Side-chain replacements in a minibinder against a cyanobacterial peroxiredoxin

The target is a thioredoxin-dependent peroxiredoxin, a peroxide-reducing enzyme, from the Cyanobacteriota/Melainabacteria group.

Target sequence: MSTSVEAQALAVGTPAPDFNHVVATGGTPVSLSDYRGQYLVMVFYPKDATPGCTRQLCALRDDLAVLNDMDTQVIAVNPGSLESHERFVANQGYNFPILVDADKAISQAYGALKPEGGIQRTVYVVGPEGSIVYAEQGLPDDSVIMDAIKQHQG

The binder has 86 residues and meets the target through its second and third helices.

Starting sequence: MSRVERRARRARGELRRILRRLRARELDEEELEEVERELDAVSAVYEELMNVSAADERTLEDLFNPVYGTVFRALRRARRRRRRRQ

Predicted structure:
Amino acid sequence: MSTSVEAQALAVGTPAPDFNHVVATGGTPVSLSDYRGQYLVMVFYPKDATPGCTRQLCALRDDLAVLNDMDTQVIAVNPGSLESHERFVANQGYNFPILVDADKAISQAYGALKPEGGIQRTVYVVGPEGSIVYAEQGLPDDSVIMDAIKQHQG
Amino acid sequence: MSRVERRARRARGELRRILRRLRARELDEEELEEVERELDAVSAVYEELMNVSAADERTLEDLFNPVYGTVFRALRRARRRRRRRQ
Repeated sequence: MSTSVEAQALAVGTPAPDFNHVVATGGTPVSLSDYRGQYLVMVFYPKDATPGCTRQLCALRDDLAVLNDMDTQVIAVNPGSLESHERFVANQGYNFPILVDADKAISQAYGALKPEGGIQRTVYVVGPEGSIVYAEQGLPDDSVIMDAIKQHQG
Repeated sequence: MSRVERRARRARGELRRILRRLRARELDEEELEEVERELDAVSAVYEELMNVSAADERTLEDLFNPVYGTVFRALRRARRRRRRRQ
């Protein structure tokens, strides 16, 4: 049996798929265009409040000030309810929004939806012009994400 | 007390023990690796419990999530102290 699922991340250089006025934690709907002119880290994760997802998002929370200094913002994406996402935010003190991808359309467009319907852990960086500049399935360390941004900035 | 709840409380106790260890003194690299393995083991139990009982999901979240965030922060602080000394 194959060791990999057939979900595949979008290639670097691909235009980031659009999304508009998506319900998110913190009360302000989120659009991709909100981040034009900045870098955007997008984290697709499978389930609120699980250890792996908590570890990943807590690391981004702790590193957000450094990312902001690099002209970079963070959002996370998961099909769970707003209520669940708000509890996750409240319990952990996340300082970035989690988008409510209820119909999984964003996850599907970004190649983060597995054939069986689960979410494949995927991290993207979207550049200021709206194209993918980094894509990694799994749990990259924040330093790898930061290095990718620096390399793109030149 | 259900079997799920007993297992969850035991796992939470383990997280608290890990936290105390991380806070008690500066750990060396071998000790931090051991803590990582212990944390992975506890995390596997928690994930198993979350998958077995959807009805208990809210209770498990309330039991575990605050402790997990604290442990992960403590671990990252410990790793940063090691990097600075290198």

The site on the target comprises loop residues Lys47 and Ala49, a helical stretch from Pro51 to Asp63, and a second from Glu83 to Gln92. All structures and changes in binding described here are computed, and none is confirmed by experiment.

1. Ser43→Lys is predicted to push binding sharply downward. The binder's Ser43, in helix 2, packs against target Pro51, whereas the mutant cannot be placed on the target with confidence. Lysine may be repelled by target Arg55 nearby.

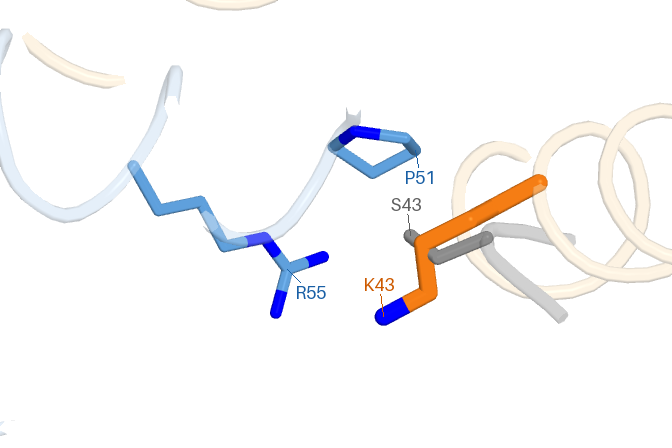
Ser43→Lys near target Pro51 and Arg55, with the old side chain gray, the new one orange and target residues blue. Throughout, dashed lines are the polar contacts of just the one model drawn; the text follows the consensus of the predictions, so the two can differ.

2. In mutant Met50→Asp, predicted binding is diminished. The binder's Met50, also in helix 2, only grazes target Lys47. Aspartate might be expected to pair with that lysine, but no reliable complex emerges, and so faint an original contact does not explain the loss.

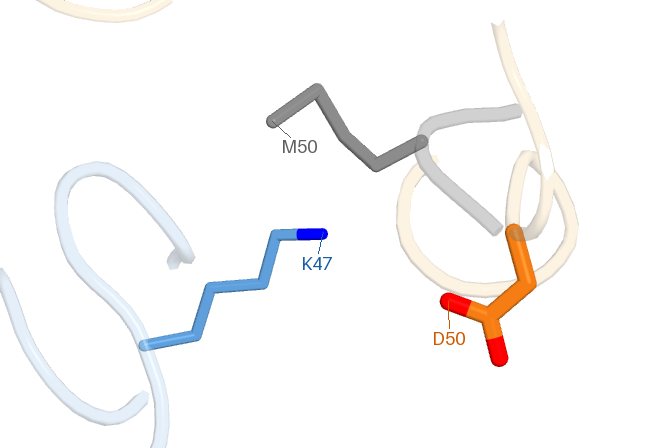
Met50→Asp, overlaid on the earlier design's pose, with target Lys47.

3. In silico, the affinity of Glu47→Tyr + Arg76→Lys declines relative to the best design so far. The binder's Glu47 rests on target Pro51, while Arg76, in helix 3, packs against target Ala59 and Asp62 and forms a salt bridge with the latter. The mutant's placement is uncertain, and neither replacement can be blamed individually.

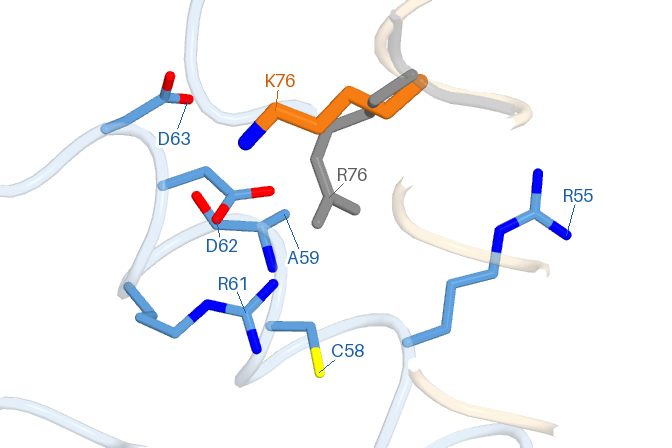
Arg76→Lys, overlaid on the earlier design's pose, with target Ala59, Asp62, Asp63 and their neighbours.

4. The calculation for Asn65→Gln gives much tighter binding, and this mutant becomes the best design so far. In helix 3, Asn65 packs on target Ala49 and hydrogen-bonds to its backbone and to target Gln92. Glutamine retains these contacts, adds a hydrogen bond to target Thr54 and packs against target Asn91. Its extra methylene probably brings the amide within reach of more partners, outweighing losses elsewhere, including the salt bridge from binder Asp40 to target Arg55.

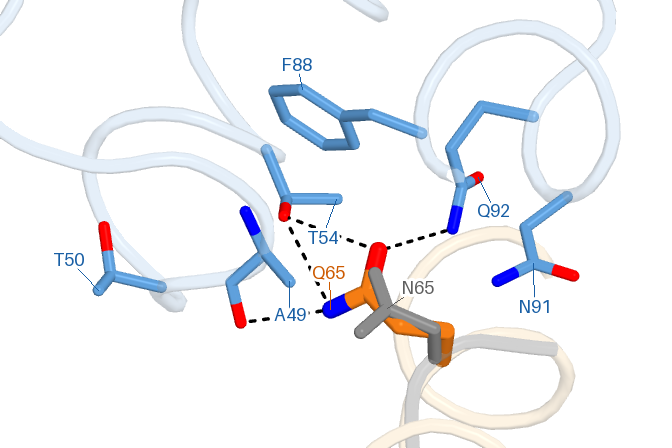
Asn65→Gln among target Ala49, Thr54, Asn91 and Gln92.

5. The replacement Ser43→Glu is predicted to destabilize binding. Glutamate keeps serine's packing on target Pro51 and adds a salt bridge to target Arg55. The binder's Asp40 regains its bridge to that arginine, but Glu36 loses its own. The acids may compete for one partner, although the contacts do not clearly account for the decline.

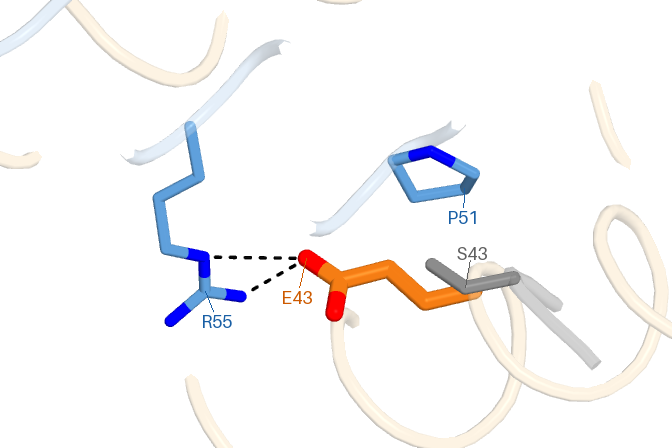
Ser43→Glu beside target Pro51 and Arg55.

6. With Glu61→Arg + Pro66→Val, computed binding goes down steeply. In helix 3, Glu61 packs on target Ala49 and pairs with target Arg87, while Pro66 scarcely reaches target Gln92. No dependable binding arrangement is found for the mutant. Repulsion between the new arginine and target Arg87 is plausible, but the valine's effect cannot be separated from it.

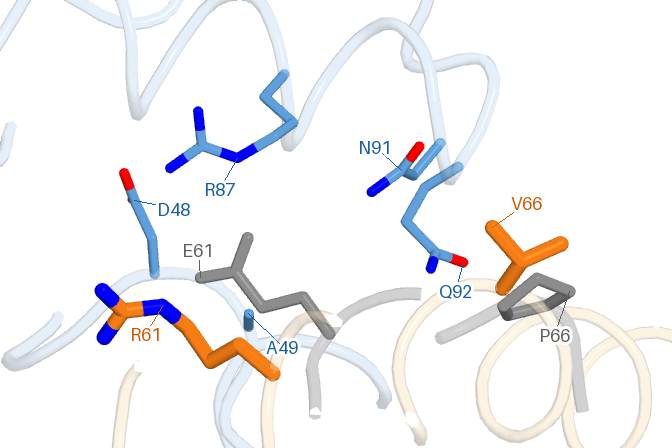
Glu61→Arg + Pro66→Val with target Ala49, Arg87, Asn91 and Gln92.

7. Arg76→Ile moves predicted binding downward. At this stage the binder's Arg76 packs on target Ala59 and forms salt bridges with target Asp62 and Asp63. Isoleucine keeps only the alanine contact, which suggests that a purely hydrocarbon side chain is poorly suited to this acidic patch.

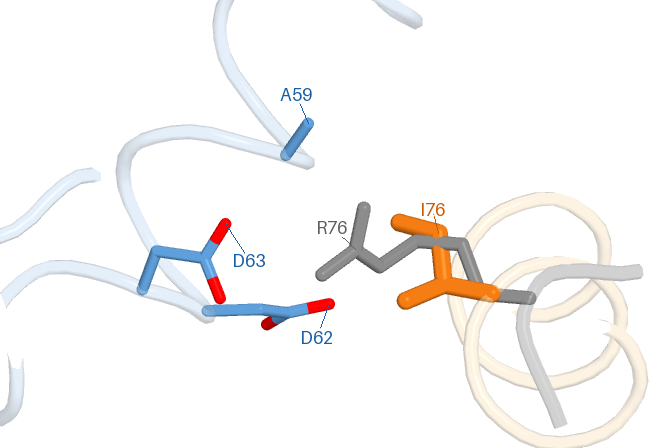
Arg76→Ile facing target Ala59, Asp62 and Asp63.

8. Mutant Phe72→Leu shows enhanced binding in the model and is carried forward, together with Gln65. In helix 3, phenylalanine lies against target Thr54 and Arg55, whereas leucine lies against Arg55 and Cys58. The binder's Tyr68 gains packing on target Thr54 and a hydrogen bond to the backbone of target Pro51, and binder Phe64 now touches that proline, although Arg76 leaves target Ala59. The smaller side chain may let the helix seat more snugly.

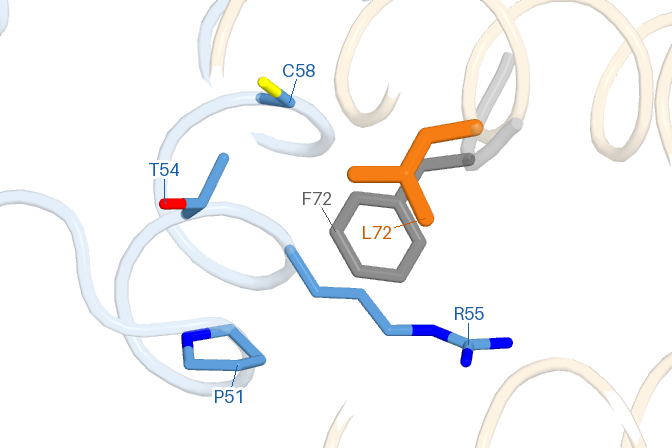
Phe72→Leu with target Pro51, Thr54, Arg55 and Cys58.

9. The modelled affinity of Leu72→Met falls far below that of the best design so far. Leucine's packing on target Arg55 and Cys58 gives way to an unresolved binding position. Since methionine is also hydrophobic, shape seems to matter here, with a compact, branched side chain preferred to a long, flexible one.

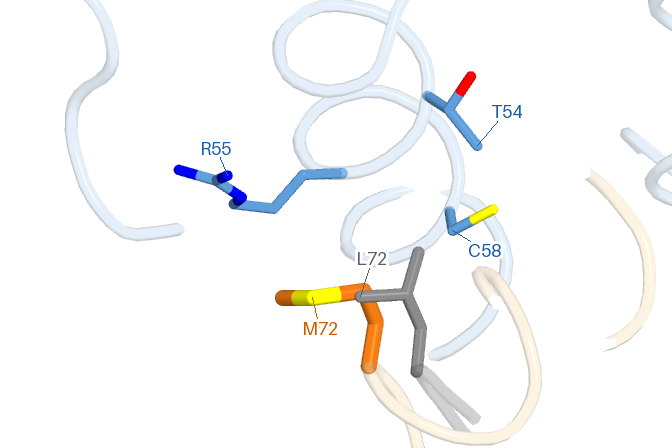
Leu72→Met against target Thr54, Arg55 and Cys58.

10. Much weaker binding is computed for Glu36→Phe + Glu47→Ala. These helix 2 glutamates supply, respectively, a salt bridge to target Arg55 and packing on target Pro51, and the mutant has no trustworthy fit to the target. Phenylalanine cannot form a salt bridge and alanine has little reach, so either or both may be responsible.

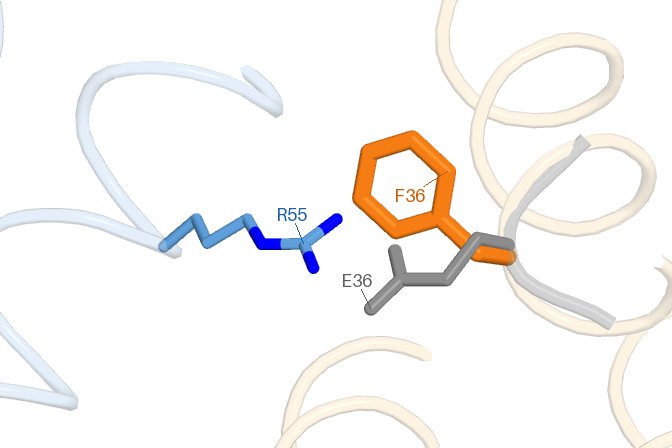
Glu36→Phe, overlaid on the earlier design's pose, with target Arg55.

11. The change Arg76→Glu is predicted to be roughly neutral for binding and is not retained. Arginine's salt bridges to target Asp62 and Asp63 disappear, glutamate sits near the like charge of Asp62, and binder Phe64 loses contact with target Pro51. The contacts do not explain this tolerance. Taken with the isoleucine result, it hints that polarity matters more here than positive charge, though the two mutants have different parents.

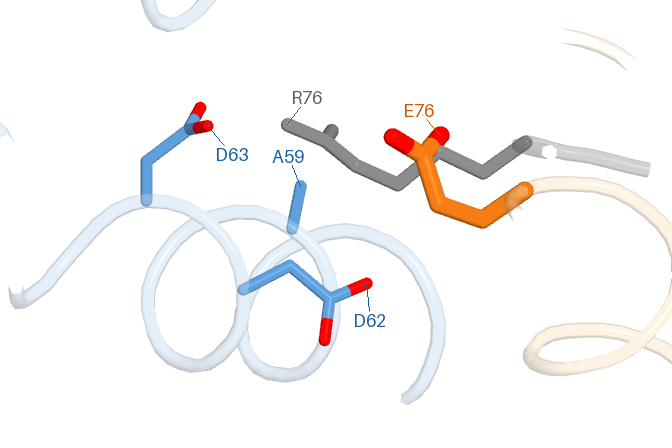
Arg76→Glu facing target Ala59, Asp62 and Asp63.

12. For Leu75→Gln, predicted binding drops markedly. The binder's Leu75, in helix 3, only brushes target Arg55, yet the mutant yields no convincing complex. The leucine may support packing between the binder's own helices, a role that target contacts would not reveal.

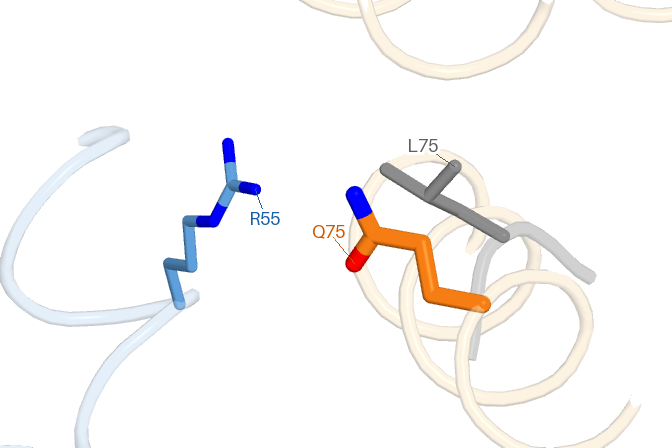
Leu75→Gln, overlaid on the earlier design's pose, with target Arg55.

13. Tyr68→Glu + Leu72→Gln drives computed binding far downward. The binder's Tyr68 packs on target Pro51 and Thr54 and hydrogen-bonds to the proline's backbone, while Leu72 covers target Arg55 and Cys58. With both replaced, the binder's position becomes uncertain. Two polar side chains probably cannot reproduce this largely nonpolar packing, though their separate costs are unknown.

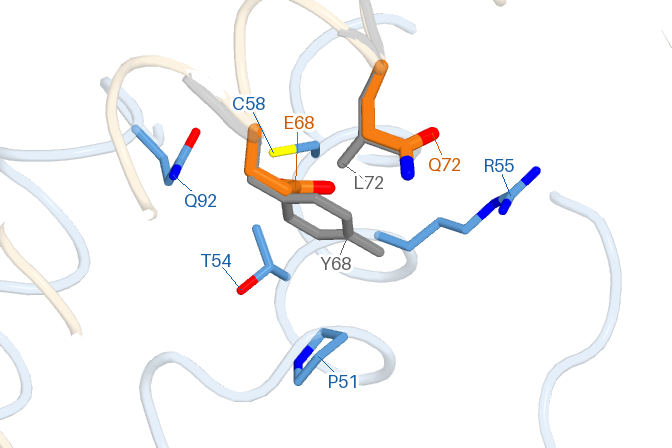
Tyr68→Glu + Leu72→Gln with target Pro51, Thr54, Arg55 and Cys58.

14. In mutant Ser43→Glu + Arg76→His, predicted binding is greatly enhanced, making this the best design so far. Glu43 keeps the contact with target Pro51 and adds a salt bridge to target Arg55. His76 still packs on target Asp62 but trades arginine's salt bridges for a hydrogen bond to target Asp63. The binder's Asp62 and Pro66 now engage target Asn91, and its Gly69 makes a backbone hydrogen bond to target Arg61. Binder Glu57 loses its bridge to target Lys47, and Phe64 leaves target Pro51. Glu43 alone was unfavorable before Leu72 was introduced, and His76 is never tested alone, so the gain can be credited only to the pair in this background.

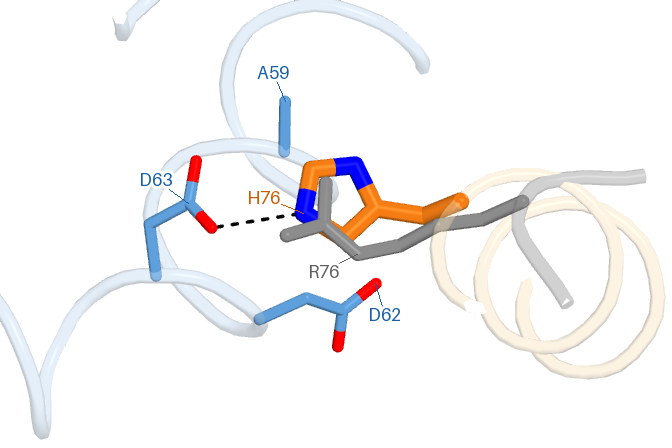
Arg76→His facing target Ala59, Asp62 and Asp63.

15. In silico, the affinity of Glu26→Pro is on par with the best design so far, which stays unchanged. Neither residue makes lasting target contact from this binder loop, which probably explains the tolerance. The salt bridge from binder Glu57 to target Lys47 returns without evident benefit.

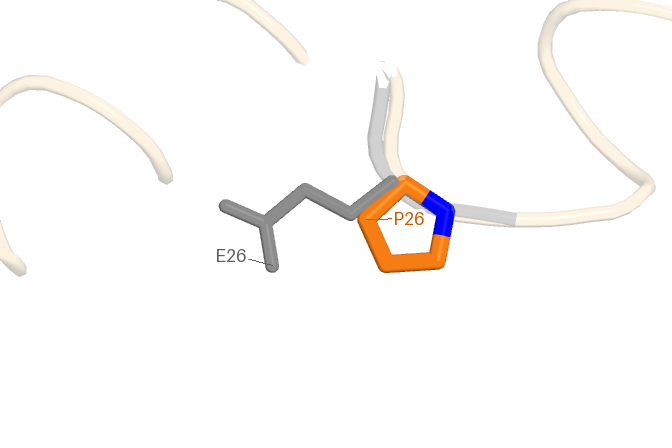
Glu26→Pro, with no target residue close enough to be drawn.

16. Essentially unaltered binding is computed for Asp40→Arg + Glu61→Ala, and the pair is not adopted. The binder's Asp40 forms a salt bridge with target Arg55, whereas arginine packs against it despite their like charges. Ala61 gives up the bridge to target Arg87 and only skims target Ala49 and Asn91, while binder Glu57 again pairs with target Lys47. The two lost bridges may be dispensable because other binder acids serve both arginines.

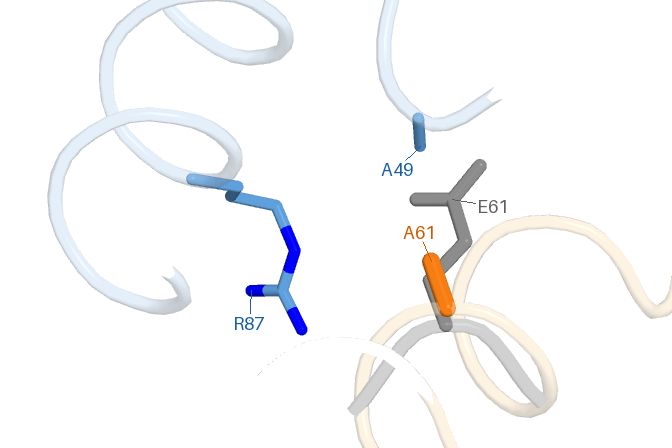
Glu61→Ala near target Ala49 and Arg87.

17. The replacement Gln65→Phe is predicted to destabilize binding severely. The ring packs on target Ala49, Thr50 and Thr54, and the backbone hydrogen bond to target Gln92 survives. However, glutamine's other hydrogen bonds, to the Ala49 backbone, Thr54 and Gln92, are lost. Nonpolar packing apparently cannot substitute for them.

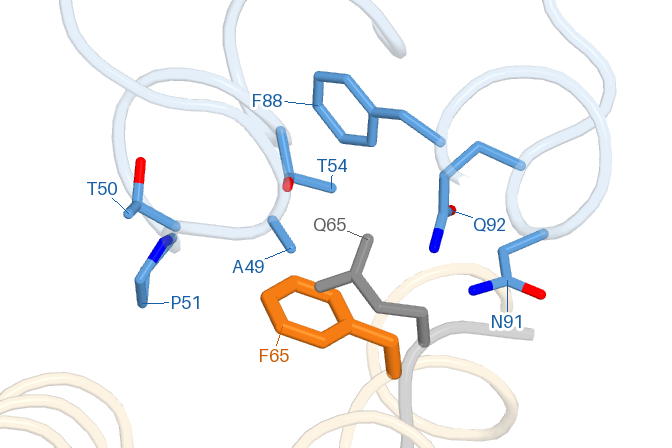
Gln65→Phe among target Ala49, Thr50, Thr54, Asn91 and Gln92.

The best design overall is mutant 14, carrying Ser43→Glu + Asn65→Gln + Phe72→Leu + Arg76→His. Its interface is modelled with confidence, and it is predicted to bind far better than the starting design.

Final sequence: MSRVERRARRARGELRRILRRLRARELDEEELEEVERELDAVEAVYEELMNVSAADERTLEDLFQPVYGTVLRALHRARRRRRRRQ

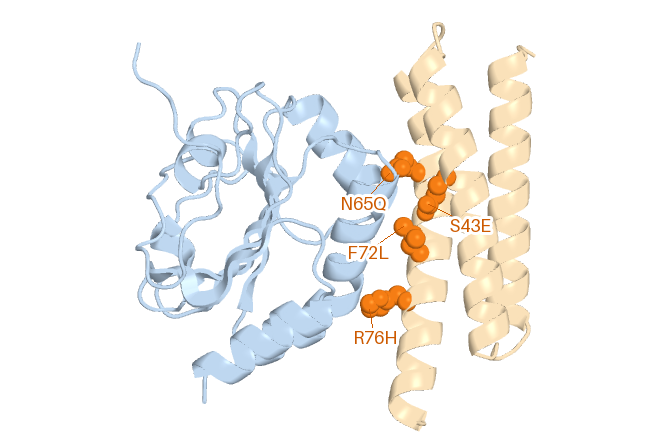
The final complex, with the target pale blue, the binder pale orange and side chains that differ from the start as orange spheres.

The predictions favor an interface centred on binder helix 3. Position 65 calls for glutamine, whose amide reaches target Ala49, Thr54 and Gln92, and position 72 for leucine against target Thr54, Arg55 and Cys58. Tyr68 and Tyr46 pack on target Pro51 in the model, although neither is tested alone. Around this centre, binder acids face target Arg55 and Arg87, with some apparent redundancy. A polar residue seems to suit position 76, opposite target Asp62 and Asp63, and the best result pairs histidine there with Glu43. The predictions disfavor phenylalanine at 65, methionine at 72, lysine at 43, isoleucine at 76 and polar replacement of 68 and 72 together. They also favor keeping the binder's Met50 and Leu75, despite their marginal contact with the target.